# Side-chain substitutions in a minibinder against a *Listeria* leucine-rich repeat protein

A protein surface that mixes hydrophobic side chains with charged residues and exposed backbone poses a problem of solvation. A binder can gain by covering the nonpolar groups, but it must compensate any polar group that it deprives of water. The site considered here, a set of loops on the BspA family leucine-rich repeat surface protein of *Listeria monocytogenes*, is such a surface.

Target sequence: DTSSVTDMYRVFNGCEKLKKLDVSNFDTSSATAMVQIFRNCSALEKLDVSNFNTSLVTNMRAMFAGCTSLEELDVSNFDTSSVTNMAAMFSDNEKLEKLDLSTFDTSSVTNMGTMFKNCTALKSLFLDNFTHAASSTDMFTGTTSLSYLFVSHNVSNFNGLENTNWYDEKNWVQFSNLSQLQTYHRKQSEPTGYRKGAFLSLTMDAMGGEFEDAKEQKVQSKISGEYWEEVIPVKEGHYFDGWYLDQNFTNKFDFSL

Starting minibinder of 63 residues: MLTPWEREIGEAFALAVKVDRDPGEPNALTVEHALGVADLMGLSPEQREEFREYVREQLRRLQ

Folding the sequences together gives this model.
């Protein structure tokens, strides 16, 4: 029976009381499947898989599913170029705040269903080189804390992502719902980062004067909690008296707000 | 003789065999899969058999 040597199927599945598991001396160089290895290791607080050789692995289904106490996970060493199934790989990881999958090659992956489902603490997610997902049902369902998503332009659907306001901070373009975000993303030619929420814009009119770039208007954009920068234009023969919200100069603007 | 680390791995694997929660899956975990875990650990053929027996004993204790 050779299935145990090349198939790490569920070898630590359901180890709900283990807070630590040292796999640093494992030789995984012959492994062809890593299905559910650590599924429901719900007390595991740390896991170091930096030694794992994944170059022959074709199936990573649910590998870390249900690791509800895991606070960090570094899988940047994984070679995913032969992987065809990543379904549920990180589902129910309720304490992970950041997951960086920028080194993942997903060109052979056909199933990403529920991959990040119920990662309720996840704040940032990096999918730089994801290429497509033939099946991605519920991929982002329950990622209720996700505030930053960096994602390859080759990903066309964000199934389960919160249907709320999002914006492209680099280009200051905002969307009122998930449908608008997906439509915008399908037009991108490079990986793009999106933040949850909205931004505010301030248009500053020099009223006949000029800013340093010789323009008569300057637009600033900010998120809640940041301060507007006071920029002072010049106009020959005049002194600057402050910024006003109205053309009659009766409502002075407070940059400290 | 198994090292403390090898015994810890054996105890963790015995627990996984005990709590295998997907009975409808083909190829449910058994004590015999301990041989594959031993290969991951780089154990000699003699040590592999010792590890499997350790796993079997730990599983018996979990009844």
């Amino acid at each position: 029976d050779t299935s145990s040597v090349t198939d790490m199927y569920r070898v630590f599945n359901g180890c709900e009381k283990l807070k630590k598991l040292d796999v640093s001396n494992f030789d995984t160089s012959s492994a062809t499947a890593m299905v559910q290895i650590f599924r429901n290791c719900s007390a595991l607080e740390k896991l170091d898989v930096s030694n794992f050789n994944t170059s022959l692995v074709t199936n990573m289904r649910a590998m870390f599913a249900g690791c509800t106490s895991l606070e960090e996970l570094d899988v940047s060493n994984f070679d995913t170029s032969s992987v065809t199934n990543m379904a549920a790989m990180f589902s129910d990881n309720e304490k992970l705040e950041k997951l960086d999958l920028s080194t993942f090659d997903t060109s052979s992956v056909t199933n990403m269903g529920t991959m990040f489902k119920n990662c309720t603490a996840l704040k940032s997610l990096f999918l730089d080189n994801f290429t497509h997902a033939a099946s991605s049902t519920d991929m982002f369902t329950g990622t209720t804390s996700l505030s930053y998503l960096f994602v390859s332009h080759n990903v066309s659907n964000f199934n389960g992502l919160e249907n709320t306001n999002w914006y492209d901070e680099k280009n200051w373009v905002q969307f009122s719902n998930l449908s608008q975000l997906q439509t915008y993303h399908r037009k991108q030619s490079e990986p793009t980062g999106y933040r949850k929420g909205a931004f505010l814009s301030l248009t500053m009119d020099a009223m006949g004067g000029e800013f340093e770039d010789a323009k008569e208007q300057k637009v600033q954009s900010k998120i809640s909690g940041e301060y507007w920068e006071e920029v002072i234009p010049v106009k020959e023969g005049h002194y600057f008296d402050g910024w006003y919200l109205d053309q009659n100069f009766t409502n002075k603007f407070d940059f400290s707000l | 003789m198994l090292t403390p680390w090898e015994r810890e791995i054996g105890e963790a694997f015995a627990l996984a065999v005990k709590v295998d929660r997907d009975p409808g899956e083909p190829n449910a975990l058994t004590v015999e899969h301990a041989l594959g875990v031993a290969d991951l650990m780089g154990l000699s053929p003699e040590q592999r058999e010792e590890f499997r027996e350790y796993v079997r004993e730990q599983l018996r204790r979990l009844q």

All structures and outcomes come from computation, and none from experiment.

In the starting design, binder helix 1 runs from target D22 and F26, across F12, to R10. The binder's connecting loop meets target Y9 and R10, and helix 2 lies against target V5, M8 and F26. Each round makes one substitution in the template, meaning the best design so far, and compares the variant with it.

## Round 1: L40S

The L40S variant is predicted to bind more weakly than the template. Binder L40, in helix 2, rests against target M8, F26 and T28 and forms a backbone hydrogen bond with target D27. Serine keeps that bond but contacts target V5 and D27 instead. New hydrogen bonds from binder N27 and H33 apparently fail to offset the lost hydrophobic packing.

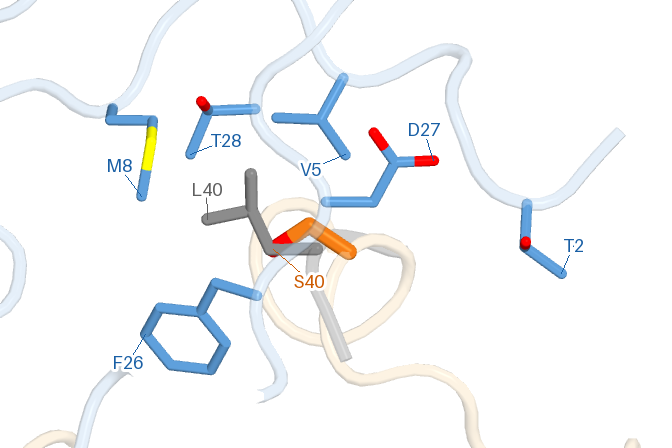
L40S, with the old side chain in gray, the new one in orange, and target residues including M8, F26 and D27 in blue. Here and below, any dashes link polar atoms that lie close in one sampled model; the text goes by what most predictions agree on, which may be fewer bonds.

## Round 2: W5I

For W5I, the computed result is a loss of binding relative to the template. Binder W5, in helix 1, hydrogen-bonds to the backbone of target D22 and covers target N25 and F26. The variant cannot be placed reliably on the target, but isoleucine's lack of a side-chain donor is a plausible cause.

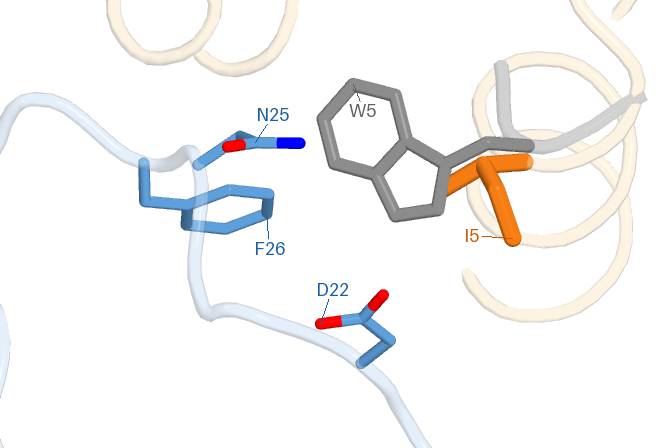
W5I laid onto the earlier design's pose, beside target D22, N25 and F26.

## Round 3: L40Y

If L40Y is made, binding is expected to be far poorer. Leucine's fit against target M8, F26 and T28 gives way to an uncertain binding arrangement. The long, rigid phenol may be too large for this space.

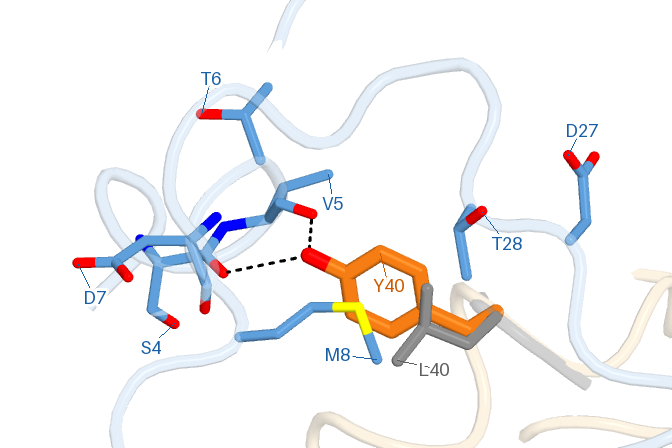
L40Y among target residues including V5, M8, D27 and T28.

## Round 4: A16L

Against the template, the A16L variant binds much more weakly in the prediction. The methyl group of binder A16, in helix 1, sits against target F12. The leucine variant has no dependable pose, though a larger side chain would plausibly hold the helix away from the ring.

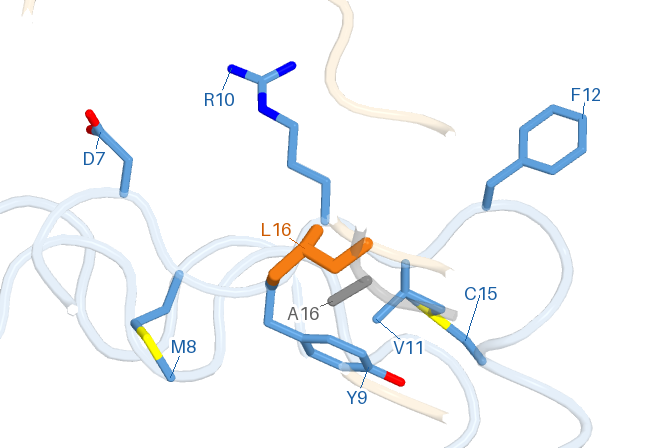
A16L with target residues including R10, V11, F12 and C15.

## Round 5: P23E

Modelled binding of the P23E variant shows a gain over the template. Binder P23, at the end of helix 1, has no consistent partner, whereas glutamate forms a salt bridge with target R10. Binder E25 also gains a salt bridge to that arginine, and binder D20 a hydrogen bond to target N13. The benefit probably comes from gathering carboxylates around a positive charge, although removing proline may also relax the backbone. P23E is carried forward.

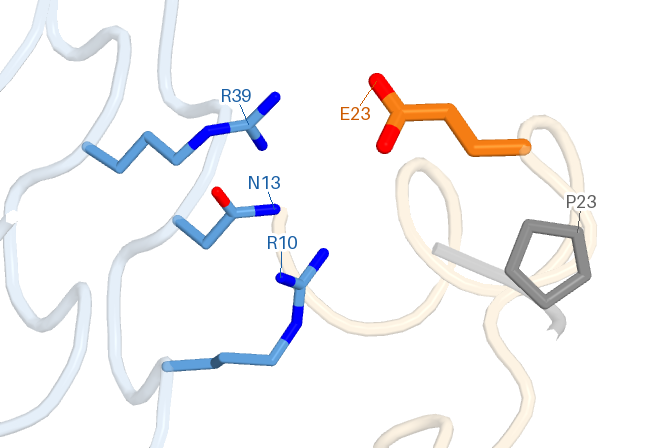
P23E, with the old binder laid onto the new pose, near target R10, N13 and R39.

## Round 6: I9Q

With I9Q, binding is predicted to be much poorer. Binder I9, in helix 1, lies against both target F12 and F26. No reliable complex emerges for glutamine, whose amide would presumably shed water between these rings without finding a hydrogen-bond partner.

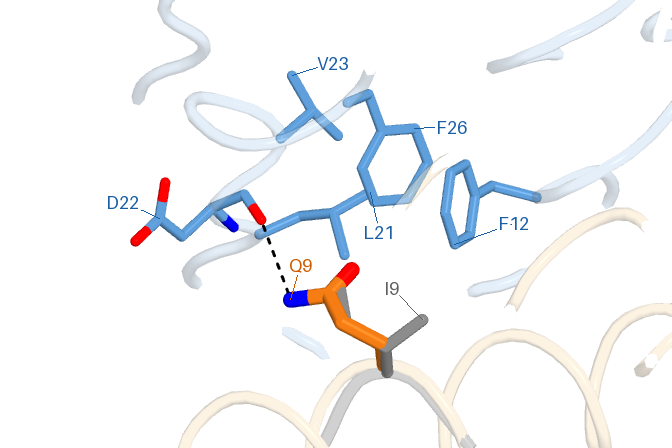
I9Q with target residues including F12, L21 and F26.

## Round 7: I9Y

The I9Y variant is computed to bind far more weakly than the template. Its placement is uncertain, so what replaces isoleucine's contacts with target F12 and F26 is unknown. An aromatic residue might seem suited to aromatic neighbours, but the result suggests a space that favors a compact aliphatic group.

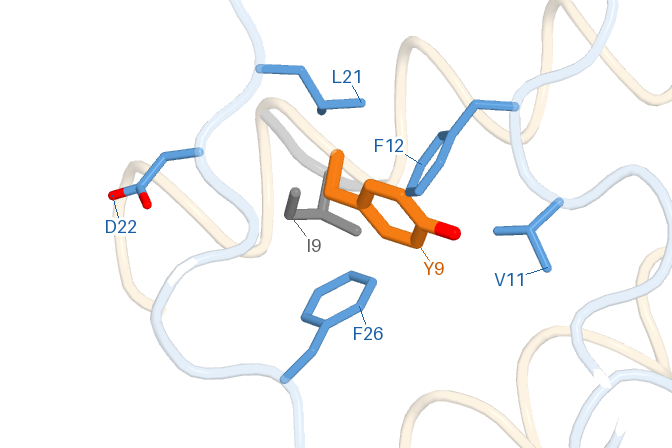
I9Y laid onto the earlier design's pose, near target V11, F12, L21 and F26.

## Round 8: W5N

For W5N, the predicted result is a gain in binding over the template. Asparagine gives up tryptophan's packing on target N25 and F26, yet still touches target D22 and hydrogen-bonds to its backbone. Elsewhere, the bond between binder D20 and target N13 disappears. Read alongside W5I, this suggests that the hydrogen bond matters more here than broad nonpolar coverage. W5N joins P23E in the template.

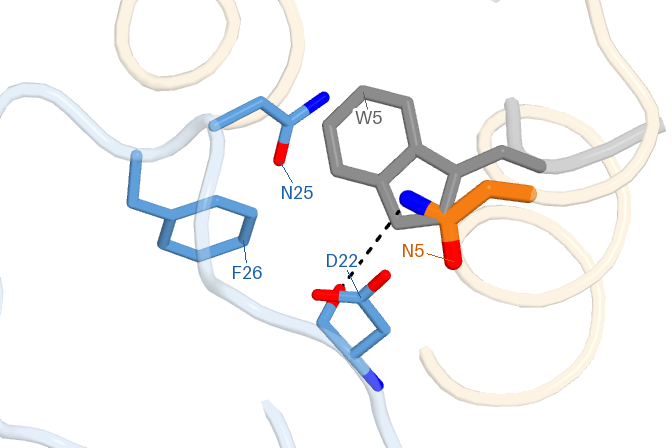
W5N beside target D22, N25 and F26.

## Round 9: L40P

If L40P is made, modelled binding is far poorer. Proline retains the backbone bond to target D27 and the contact with target F26, but loses target M8 and T28. Its short ring probably leaves the hydrophobic patch underfilled and may also strain helix 2.

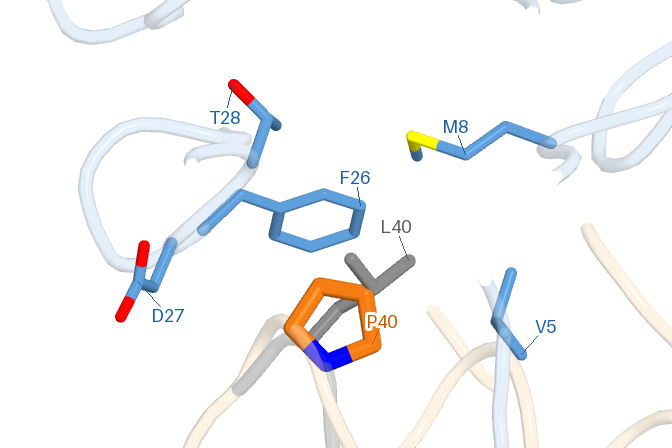
L40P with target V5, M8, F26, D27 and T28.

## Round 10: L15E

The L15E variant is predicted to bind more tightly than the template. Binder L15, in helix 1, leans on target C15. Glutamate preserves this contact and adds a hydrogen bond to the backbone of target E16. Its methylene groups seem to supply enough packing while its carboxylate engages the main chain, even that of an acidic residue. L15E is retained along with P23E and W5N.

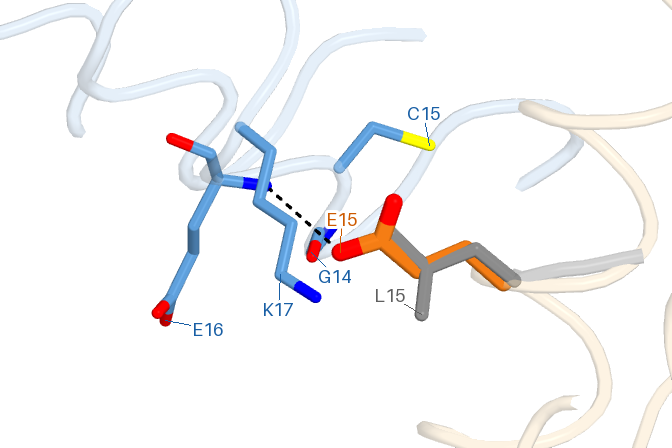
L15E beside target G14, C15, E16 and K17.

## Round 11: N27H

Computed binding of the N27H variant is roughly at parity with the template. In the binder's loop, asparagine and histidine both only graze target Y9, so the position probably contributes little. The template keeps N27.

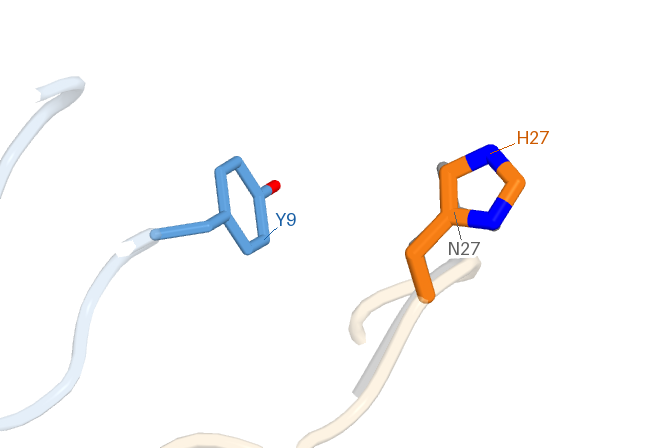
N27H next to target Y9.

## Round 12: F13I

With F13I, binding is expected to be poorer. Binder F13, in helix 1, presses on target V11, whereas isoleucine scarcely reaches target V11 and F12. Binder L29 picks up a contact with V11, but binder I9 loses one that it has in the template with target L21. The shorter, branched side chain appears to loosen packing along the helix.

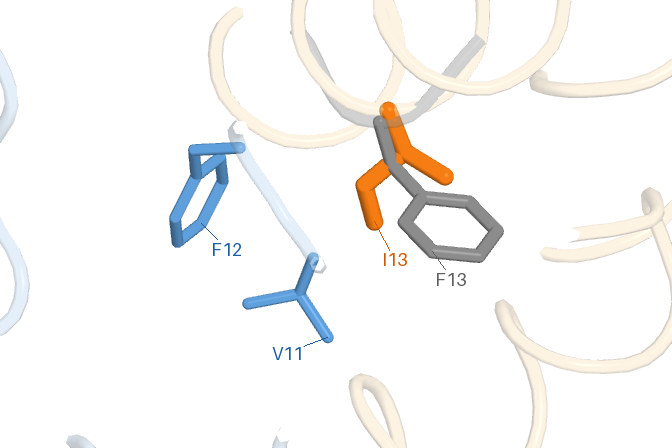
F13I with target V11 and F12.

## Round 13: L40Q

Compared with the template, the L40Q variant has much weaker predicted binding. Binder L40 by now contacts target V5, M8 and F26. Glutamine keeps M8 and the backbone bond to target D27, and adds a hydrogen bond to the backbone of V5, but leaves F26, which binder V37 now touches. The new bond probably does not repay the cost of placing an amide in a nonpolar patch.

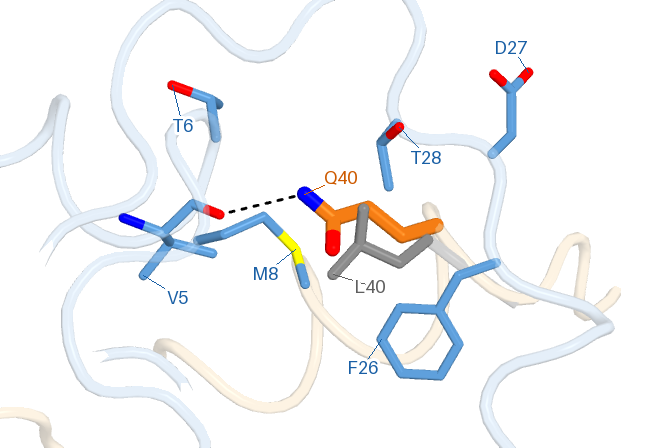
L40Q among target residues including V5, M8, F26 and D27.

## Round 14: N5Y

For N5Y, the modelled result is a large loss of binding relative to the template. Tyrosine, like asparagine, touches target D22 and bonds to its backbone, so the local contacts do not explain the loss. Farther away, binder I9 parts from target L21, and binder E15 loses its bond to target E16. The bulky ring may keep its own hydrogen bond only by shifting helix 1.

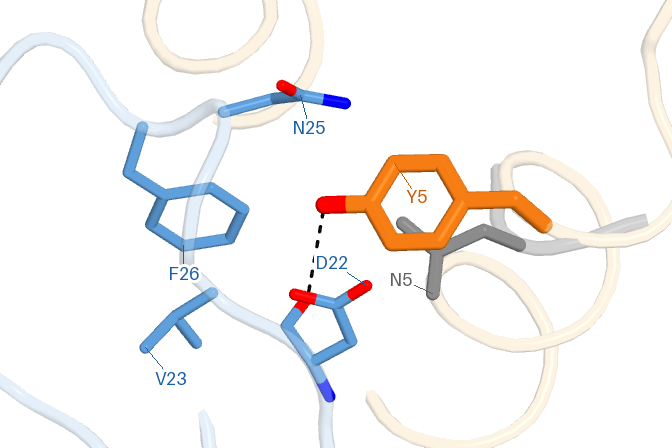
N5Y beside target D22, V23, N25 and F26.

## Round 15: V19L

If V19L is made, binding is predicted to be poorer. Binder V19, in helix 1, sits over target G14, while leucine lies on target N13 instead. Binder E15 loses its hold on target C15 and E16, and binder E23 its salt bridge to target R10. The extra length thus seems to disturb interactions on both sides.

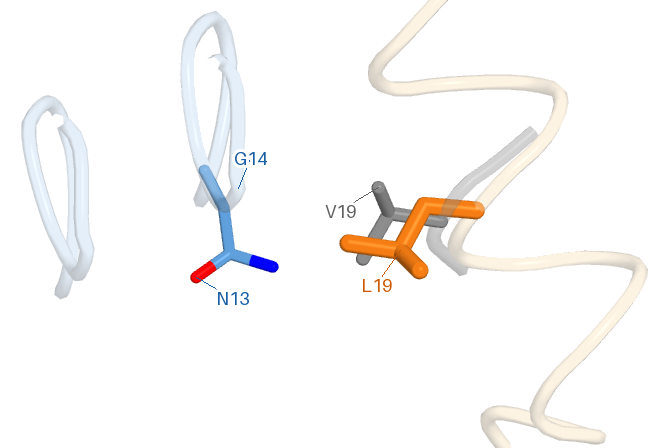
V19L with target N13 and G14.

## Round 16: V19Q

The V19Q variant is computed to bind far more weakly than the template. Valine's close contact with target G14 gives way to glancing contact with target N13 and G14. Glycine exposes a flat stretch of backbone, which a compact nonpolar group probably covers better than a flexible polar one.

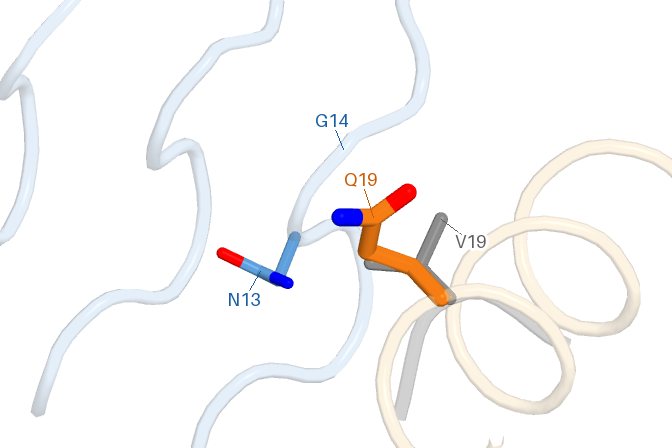
V19Q with target N13 and G14.

## Round 17: L40N

Predicted binding of the L40N variant shows a large loss relative to the template. Asparagine keeps target F26 and the backbone bond to target D27, but loses target V5 and M8. Because its branching resembles leucine's, polarity is the likelier difficulty. The template keeps L40.

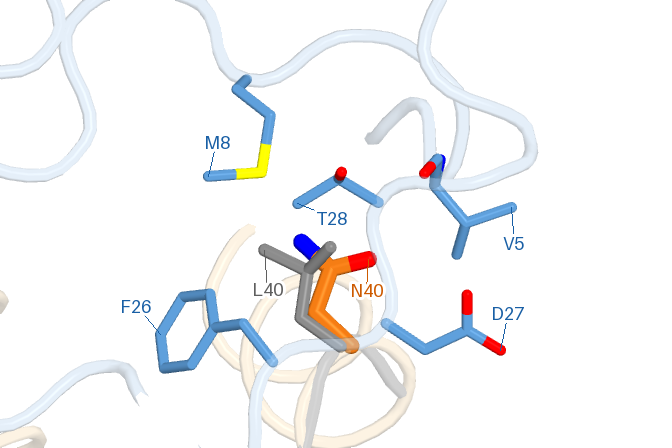
L40N with target V5, M8, F26, D27 and T28.

## The design carrying W5N, L15E and P23E

The best design of the series is the template established in round 10, and it is predicted to bind far better than the starting design. Its interface is modelled with confidence.

Final sequence: MLTPNEREIGEAFAEAVKVDRDEGEPNALTVEHALGVADLMGLSPEQREEFREYVREQLRRLQ

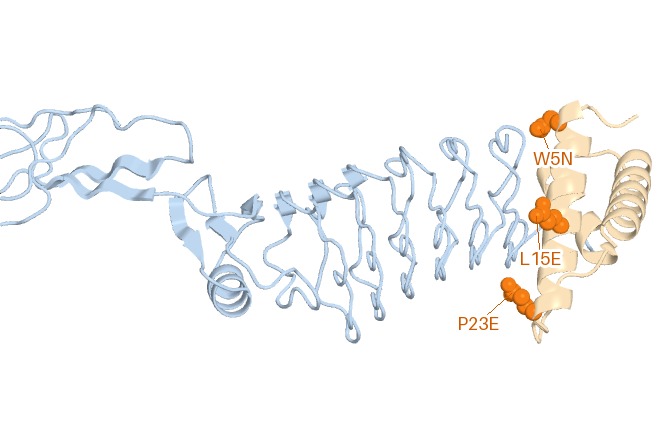
The whole final complex, with the target in pale blue, the binder in pale orange, and the W5N, L15E and P23E side chains as orange spheres.

## What this target wants from a binder

The predictions favor a closely fitted hydrophobic core. Binder position 40 is best served by leucine against target V5, M8 and F26, and position 9 by isoleucine against target F12, L21 and F26. Along helix 1, the preferred residues are phenylalanine at 13 to reach target V11, a small alanine at 16 against target F12, and valine at 19 over target G14.

Around this core, they favor polar side chains with specific partners: a compact asparagine at binder position 5 for the backbone of target D22, glutamate at 15 for the backbone of target E16, and glutamate at 23, joining binder D20 and E25 around target R10. Binder position 27 accepts asparagine or histidine about equally.

The changes to avoid, by the same predictions, are polar residues or proline in place of binder L40, glutamine at 9 or 19, added bulk at 9, 16, 19 or 40, and isoleucine at 13. At position 5, isoleucine and the aromatic rings tried all rank below asparagine. A hydrogen bond appears to help only when the side chain that supplies it leaves the core packing intact.